Biochemist: The target is YvaF, an uncharacterized HTH-type transcriptional regulator from Bacillus subtilis, and the binder is a nanobody.

Target sequence: MDKRILAETFRLIKQKGFSFTMNDLAAALGTSKRTLYAYYSSKDQLVEAVVEQFIAEMKQIERDIYENESLNVLEKVKQMLISLPQGMELLNMGLLNELKKYHYDAWLTLDAFIKEEWAIVLALLNECKQQKRIRNINPDLFVHMYIGSINQVYDPEYPLKHQFTTGEVLESIVDVLFNGITADEEADAT

Starting nanobody: QVQLVESGGGLVQPGGSLRLSCAASGFTISSSSMTWVRQAPGKGPEWIAVITSSGRTYRTDSTKGRFTISRDNAKNTLYLQMTSLKPEDTALYYCAKINSYSGGEEYRGPGTQVTVSS

Folding the sequences together gives this model.
Amino acid sequence: MDKRILAETFRLIKQKGFSFTMNDLAAALGTSKRTLYAYYSSKDQLVEAVVEQFIAEMKQIERDIYENESLNVLEKVKQMLISLPQGMELLNMGLLNELKKYHYDAWLTLDAFIKEEWAIVLALLNECKQQKRIRNINPDLFVHMYIGSINQVYDPEYPLKHQFTTGEVLESIVDVLFNGITADEEADAT
Amino acid sequence: QVQLVESGGGLVQPGGSLRLSCAASGFTISSSSMTWVRQAPGKGPEWIAVITSSGRTYRTDSTKGRFTISRDNAKNTLYLQMTSLKPEDTALYYCAKINSYSGGEEYRGPGTQVTVSS
């Protein structure tokens, strides 16, 4: 029941942001508000639990990538960059601002996690440089370009013309940042 | 005032072990990601391992699992356990506090010399 409550809450956040009501959630689950409050004493506690579940899922994805011995370090960092914003509804700038404004303790938890993740990503990028798999690039500038690309794609004032899955968008961003757009005669043959 | 002070280096024979310590003051070591880095003469810095604020660890492949990062929050101290030491491990080893925005070194210690020679 508690996992079902969290899953439905996450779905409502995707639809309505953090303006969803406990009535909305009770209706979606076919239960009462009294039943929900037996699991979570407040909407704040529920939102904190959703953030903690999101963080746990991201940590699991990261561990699976890191422990995958069939991936080299370059492949690992690319996979992590594609995977980090898979729950991107919580990483959306508008939702992050709502979270910070209305559910500050949950935002502190998420913000700390995001900062921790950058340390790991940059450590892996440094390993790529040490192994000569990437050029001697400025990591801070690379991170700015990556974040800036995501922010621009999800800017509601400048929406993409047509539908792409989150995975397709992130794969394209990572491909362009790592490989560029210029064709190679030999690459075209494959 | 943030300070990081490394110790535990020295001369060791190939195959030996050392445990490096990094005593932190001016901040709580578990509040940040921490890293060990080494620099051999005439070479650029080489990261060795990172431990995140939540305690997750990642390490460079180049040491082939011989080095382990850890910390003791009660002592506010970071550690690097080094085993099966080789002459190519000879370097200045330092710890660093990671900047949360850029992921670069915010503060670093002066380092402790490790020399692996018969």

What is the site like?

Structural biologist: It is a helical surface where the target's A119, I120, A123 and Y66 lie among charged residues such as K115, E116 and E127. Every structure and binding outcome here is a computed prediction, with nothing measured experimentally. Numbering runs sequentially along each chain, following no antibody scheme.

Biochemist: Round one makes T52S and R56L in the nanobody's CDR2. What happens?

Structural biologist: Predicted affinity probably decreases. T52 hydrogen-bonds to target E116 and rests against I120, whereas serine only grazes the surface. Leucine keeps some packing but forfeits R56's salt bridges to target E62, E116 and E117. The start remains the working design.

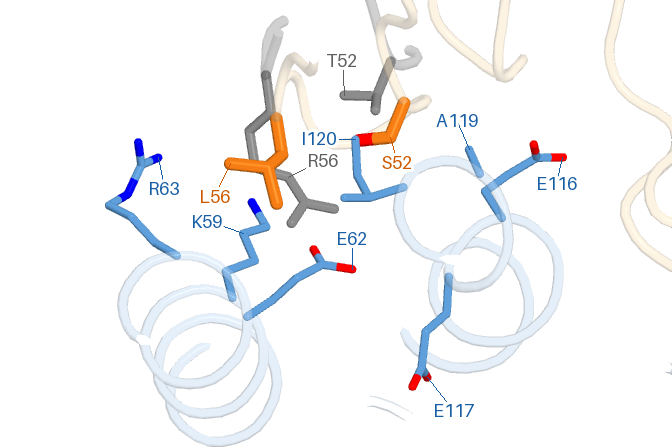
T52S and R56L near target E62, E116 and I120, with old side chains gray, new ones orange and target residues blue. Throughout, dashed lines are the polar contacts of just the one model drawn; only those that persist from model to model count as bonds in the text.

Biochemist: What about T52Y with S102L in CDR3?

Structural biologist: The pair underperforms in silico. Tyrosine lies against target E116, A119 and I120 but lacks threonine's hydrogen bond. L102 gains a backbone hydrogen bond to target H144, apparently too little compensation.

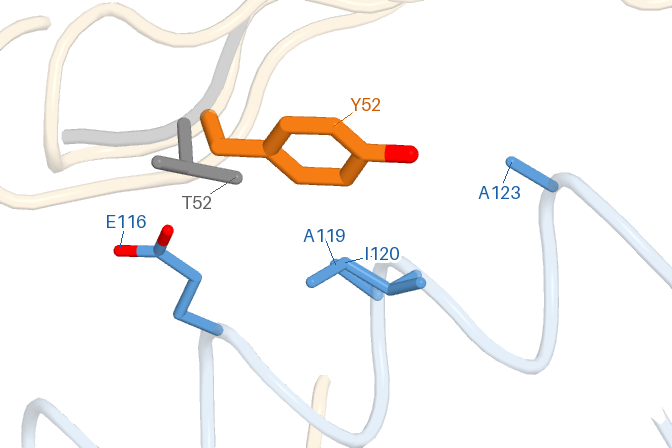
T52Y beside target E116, A119 and I120.

Biochemist: And S54R in CDR2 with S100Q in CDR3?

Structural biologist: That is a predicted loss. S54 hydrogen-bonds to target E116, and S100 touches target K115. The variant cannot be placed reliably, so what replaces those contacts is unknown.

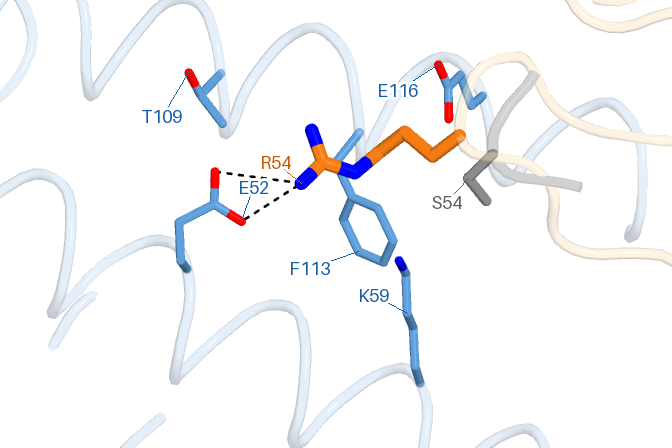
S54R with target K59, F113 and E116.

Biochemist: How do R56N and S100Y fare?

Structural biologist: Predicted affinity is essentially unchanged, and the working design stays. N56 trades the salt bridges for a hydrogen bond to target E116, while Y100 extends beyond target K115 to E116, W118 and A119. The changes may offset each other.

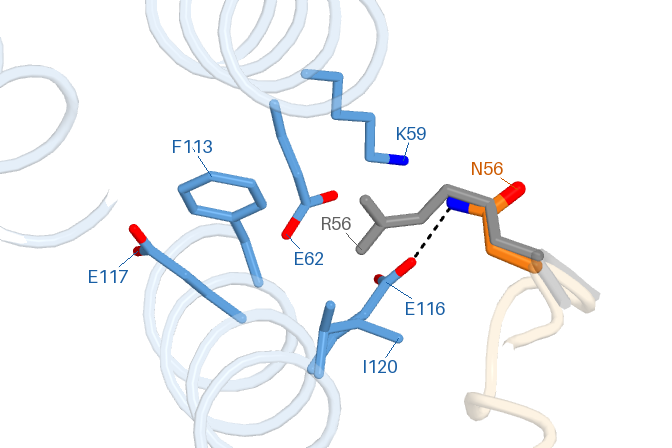
R56N near target E62, E116 and E117.

Biochemist: Round five pairs T52N with S102H.

Structural biologist: Predicted affinity decreases. S102 makes only glancing contact, so losing T52's fit against target E116 and I120 may matter, but the new arrangement is too uncertain to tell.

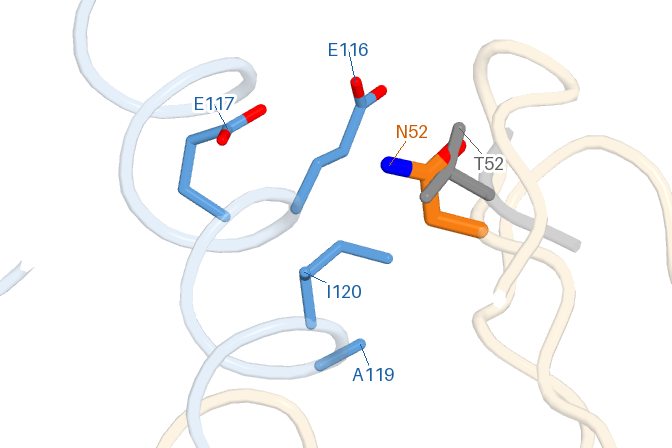
T52N beside target E116, E117 and I120.

Biochemist: What do R56S and S100G do?

Structural biologist: They outperform the start in silico and enter the working design. S56 hydrogen-bonds to target E62 and E117, giving up salt bridges but removing a positive charge beside target K59. G100 only brushes target K115. Binder S33 gains hydrogen bonds to target E116 as binder S54 loses them. Smaller residues may let the loops settle differently, though neither edit is isolated.

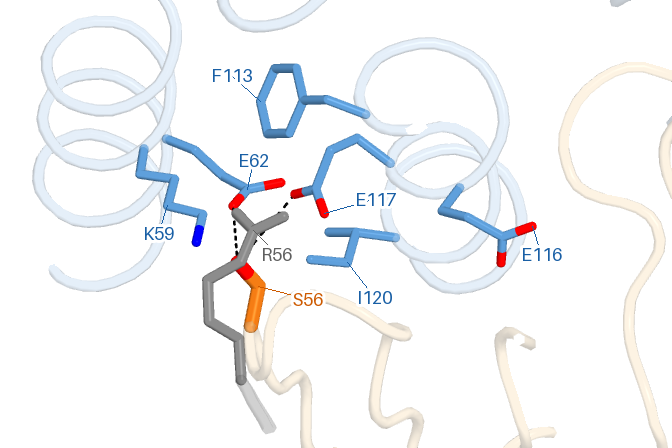
R56S among target K59, E62 and E117.

Biochemist: From there, what about V50K in CDR2 and Y101D in CDR3?

Structural biologist: The predicted loss is large. V50 sits against target A119 and A123, and Y101 against target K115, W118 and I147. No dependable pose emerges, but charges plausibly suit these largely nonpolar contacts poorly.

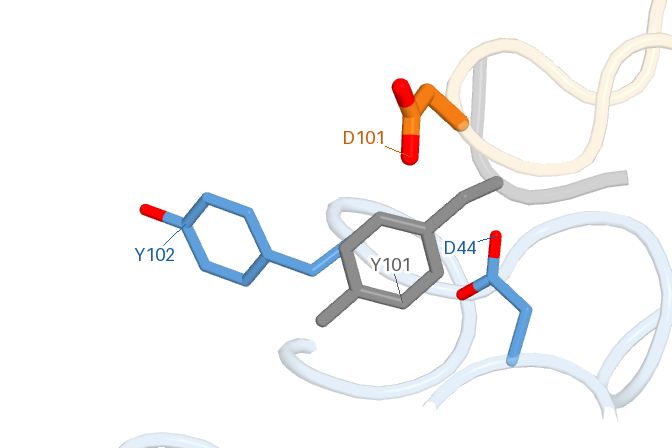
Y101D with target D44 and Y102, the old binder overlaid on the new pose.

Biochemist: And Y58K in CDR2 with Y101I?

Structural biologist: Predicted affinity decreases sharply. Y58 covers target Y66, I120, A123 and L124 and hydrogen-bonds to E127. The variant's placement is unresolved, but removing both aromatic rings likely sacrifices broad packing.

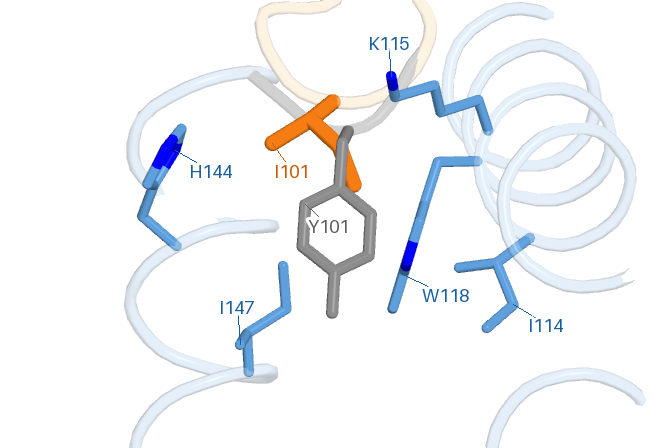
Y101I with target K115, W118 and I147.

Biochemist: Round nine combines Y58H and S102I.

Structural biologist: It underperforms heavily in silico. Histidine keeps the bond to target E127 but loses I120 and A123, and binder S33 loses its bonds to target E116. I102, like serine, hardly makes contact. This suggests position 58 needs packing as well as a hydrogen bond.

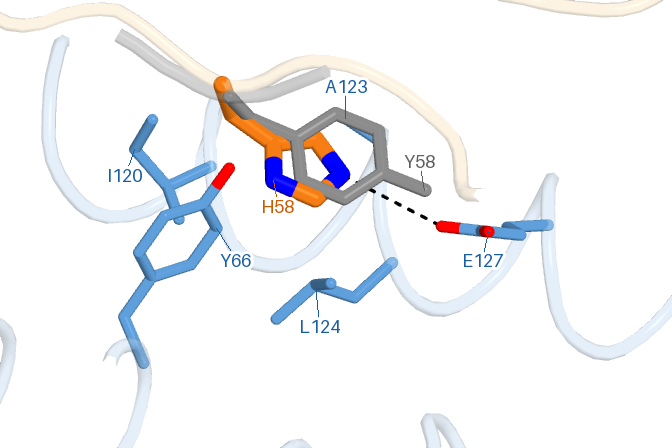
Y58H among target Y66, I120, A123 and E127.

Biochemist: What comes of S32N in CDR1 and G103R in CDR3?

Structural biologist: Probably a predicted loss. Position 32 skims target E116 either way, while R103 gains a salt bridge to target D140, which glycine scarcely reaches. Contacts elsewhere shift both ways, leaving no clear explanation.

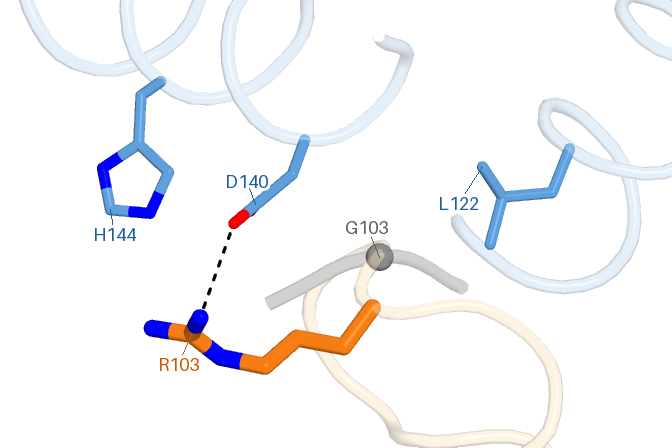
G103R near target L122, D140 and H144.

Biochemist: And T52Y together with S56R?

Structural biologist: Predicted affinity decreases greatly. T52 and S56 both hydrogen-bond to target E117, and S56 also to E62. Two bulky replacements may crowd this patch, although there is no trustworthy pose to confirm it.

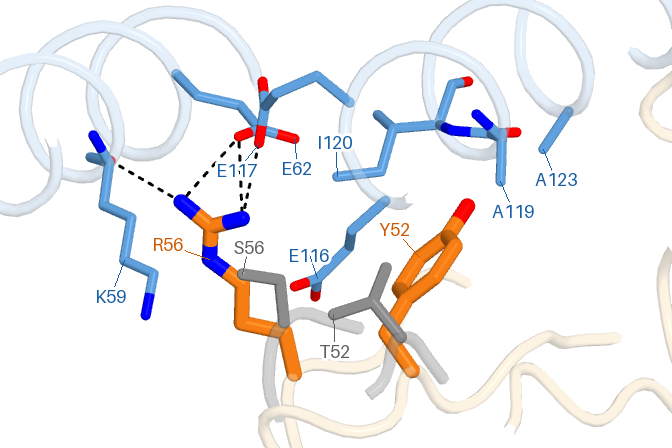
T52Y and S56R with target K59, E62, E117 and I120.

Biochemist: Round twelve makes G103N and G104F in CDR3.

Structural biologist: It probably underperforms in silico. Both glycines lightly touch target L122. N103 merely grazes target D140 and F104 finds no lasting partner, so the added bulk seems to buy nothing.

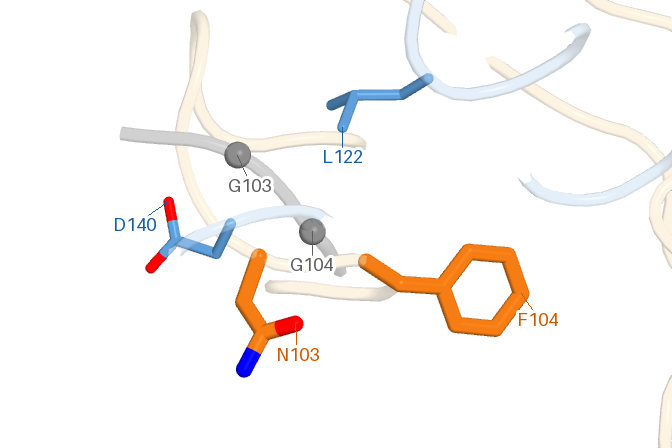
G103N and G104F near target L122 and D140.

Biochemist: How about S33N in CDR1 with S53R in CDR2?

Structural biologist: That is a predicted gain, and both join the working design. N33 exchanges serine's hydrogen bonds to target E116 for packing against E116 and A119. R53 keeps serine's contact with target E116, adds a salt bridge to it and reaches A112. Charge pairing may help, but the credit cannot be divided.

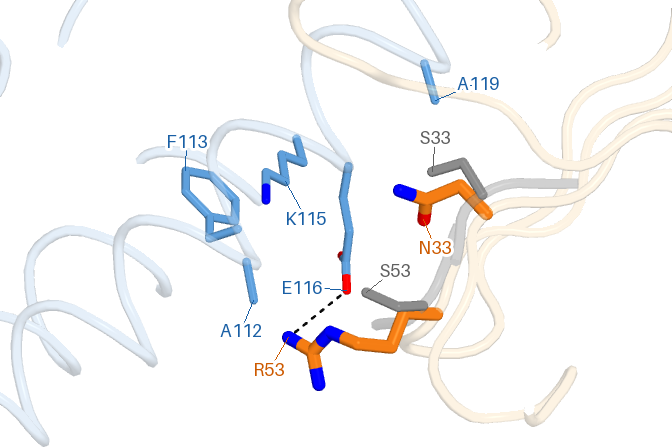
S33N and S53R beside target A112, E116 and A119.

Biochemist: What follows from S102Y and G103S?

Structural biologist: Predicted affinity decreases. Y102 engages target H144 and I147, unlike serine, while position 103 stays in faint contact. The backbones of binder framework residues P45 and W47 lose hydrogen bonds to target N126, so the new packing may shift the nanobody unfavorably.

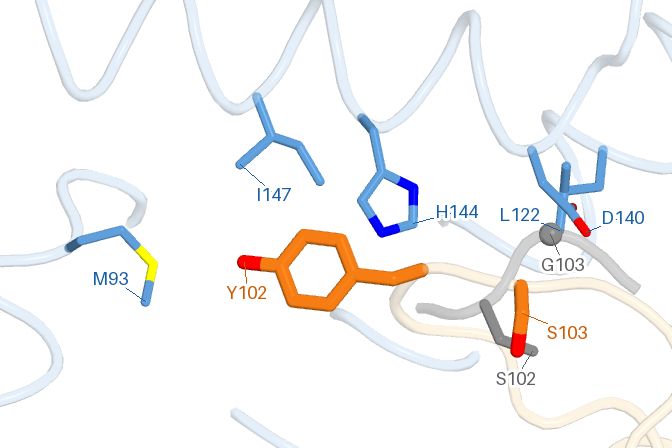
S102Y and G103S near target D140, H144 and I147.

Biochemist: And T52K with Y58I?

Structural biologist: They bring a large predicted loss. T52 rests on target E116 and I120, and Y58 spans target Y66, A123, L124 and E127. The new geometry is uncertain, but isoleucine offers neither ring nor hydroxyl, and lysine may be too long.

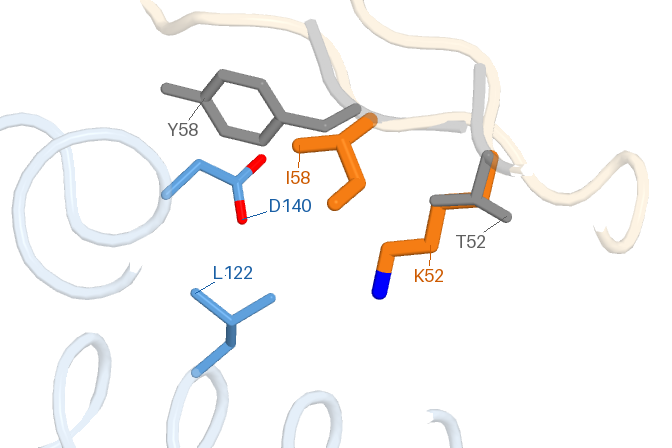
T52K and Y58I with target L122 and D140, the old binder overlaid on the new pose.

Biochemist: Round sixteen pairs R59Y in CDR2 with G103S.

Structural biologist: Predicted affinity increases slightly, and both edits are kept. Position 59 retains its backbone hydrogen bond to target Y66. Where glycine makes little contact, S103 now nestles against target P139 and hydrogen-bonds to D140. Binder S54 also gains a bond to target K59. S103 lacks its bonds when paired with S102Y, so its value may depend on its neighbor.

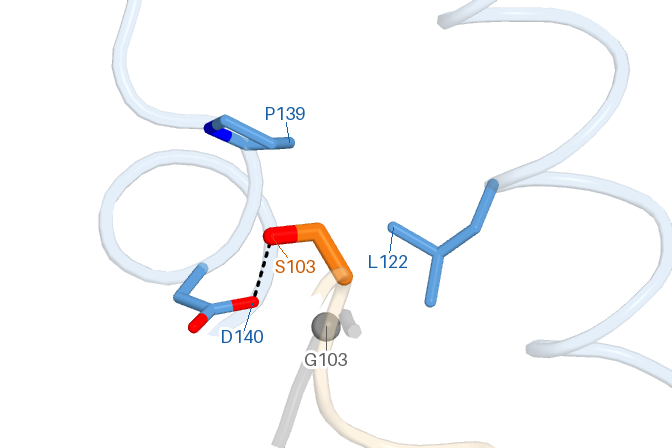
G103S beside target L122, P139 and D140.

Biochemist: Which design comes out best overall?

Structural biologist: The one carrying S33N, S53R, R56S, R59Y, S100G and G103S. It far outperforms the start in silico, with moderate confidence in the modelled interface.

Final nanobody: QVQLVESGGGLVQPGGSLRLSCAASGFTISSSNMTWVRQAPGKGPEWIAVITRSGSTYYTDSTKGRFTISRDNAKNTLYLQMTSLKPEDTALYYCAKINGYSSGEEYRGPGTQVTVSS

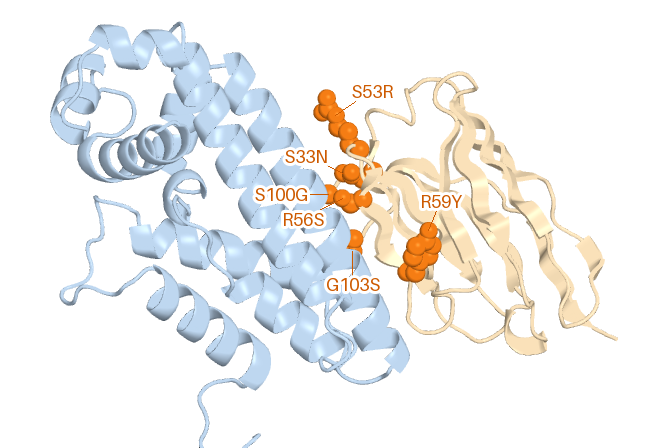
The final complex, with the target pale blue, the binder pale orange and side chains differing from the start as orange spheres.

Biochemist: So what does this target want from a binder?

Structural biologist: The predictions favor aromatic packing: binder Y58 on target Y66, A123 and L124 with a hydrogen bond to E127, binder Y101 on target I114, K115 and W118, and the unedited framework W47 on target L122, A123 and N126. Around target E116 they favor the binder's polar N33, T52, R53 and S54, although R53 ends up packing without its salt bridge. Small residues suit binder positions 56, 100 and 102, and a serine at 103 can bond to target D140.

Because the edits come in pairs, the cautions are inferences. The predictions argue against replacing binder T52, Y58 or Y101, enlarging S102, or putting charges on the nonpolar contacts.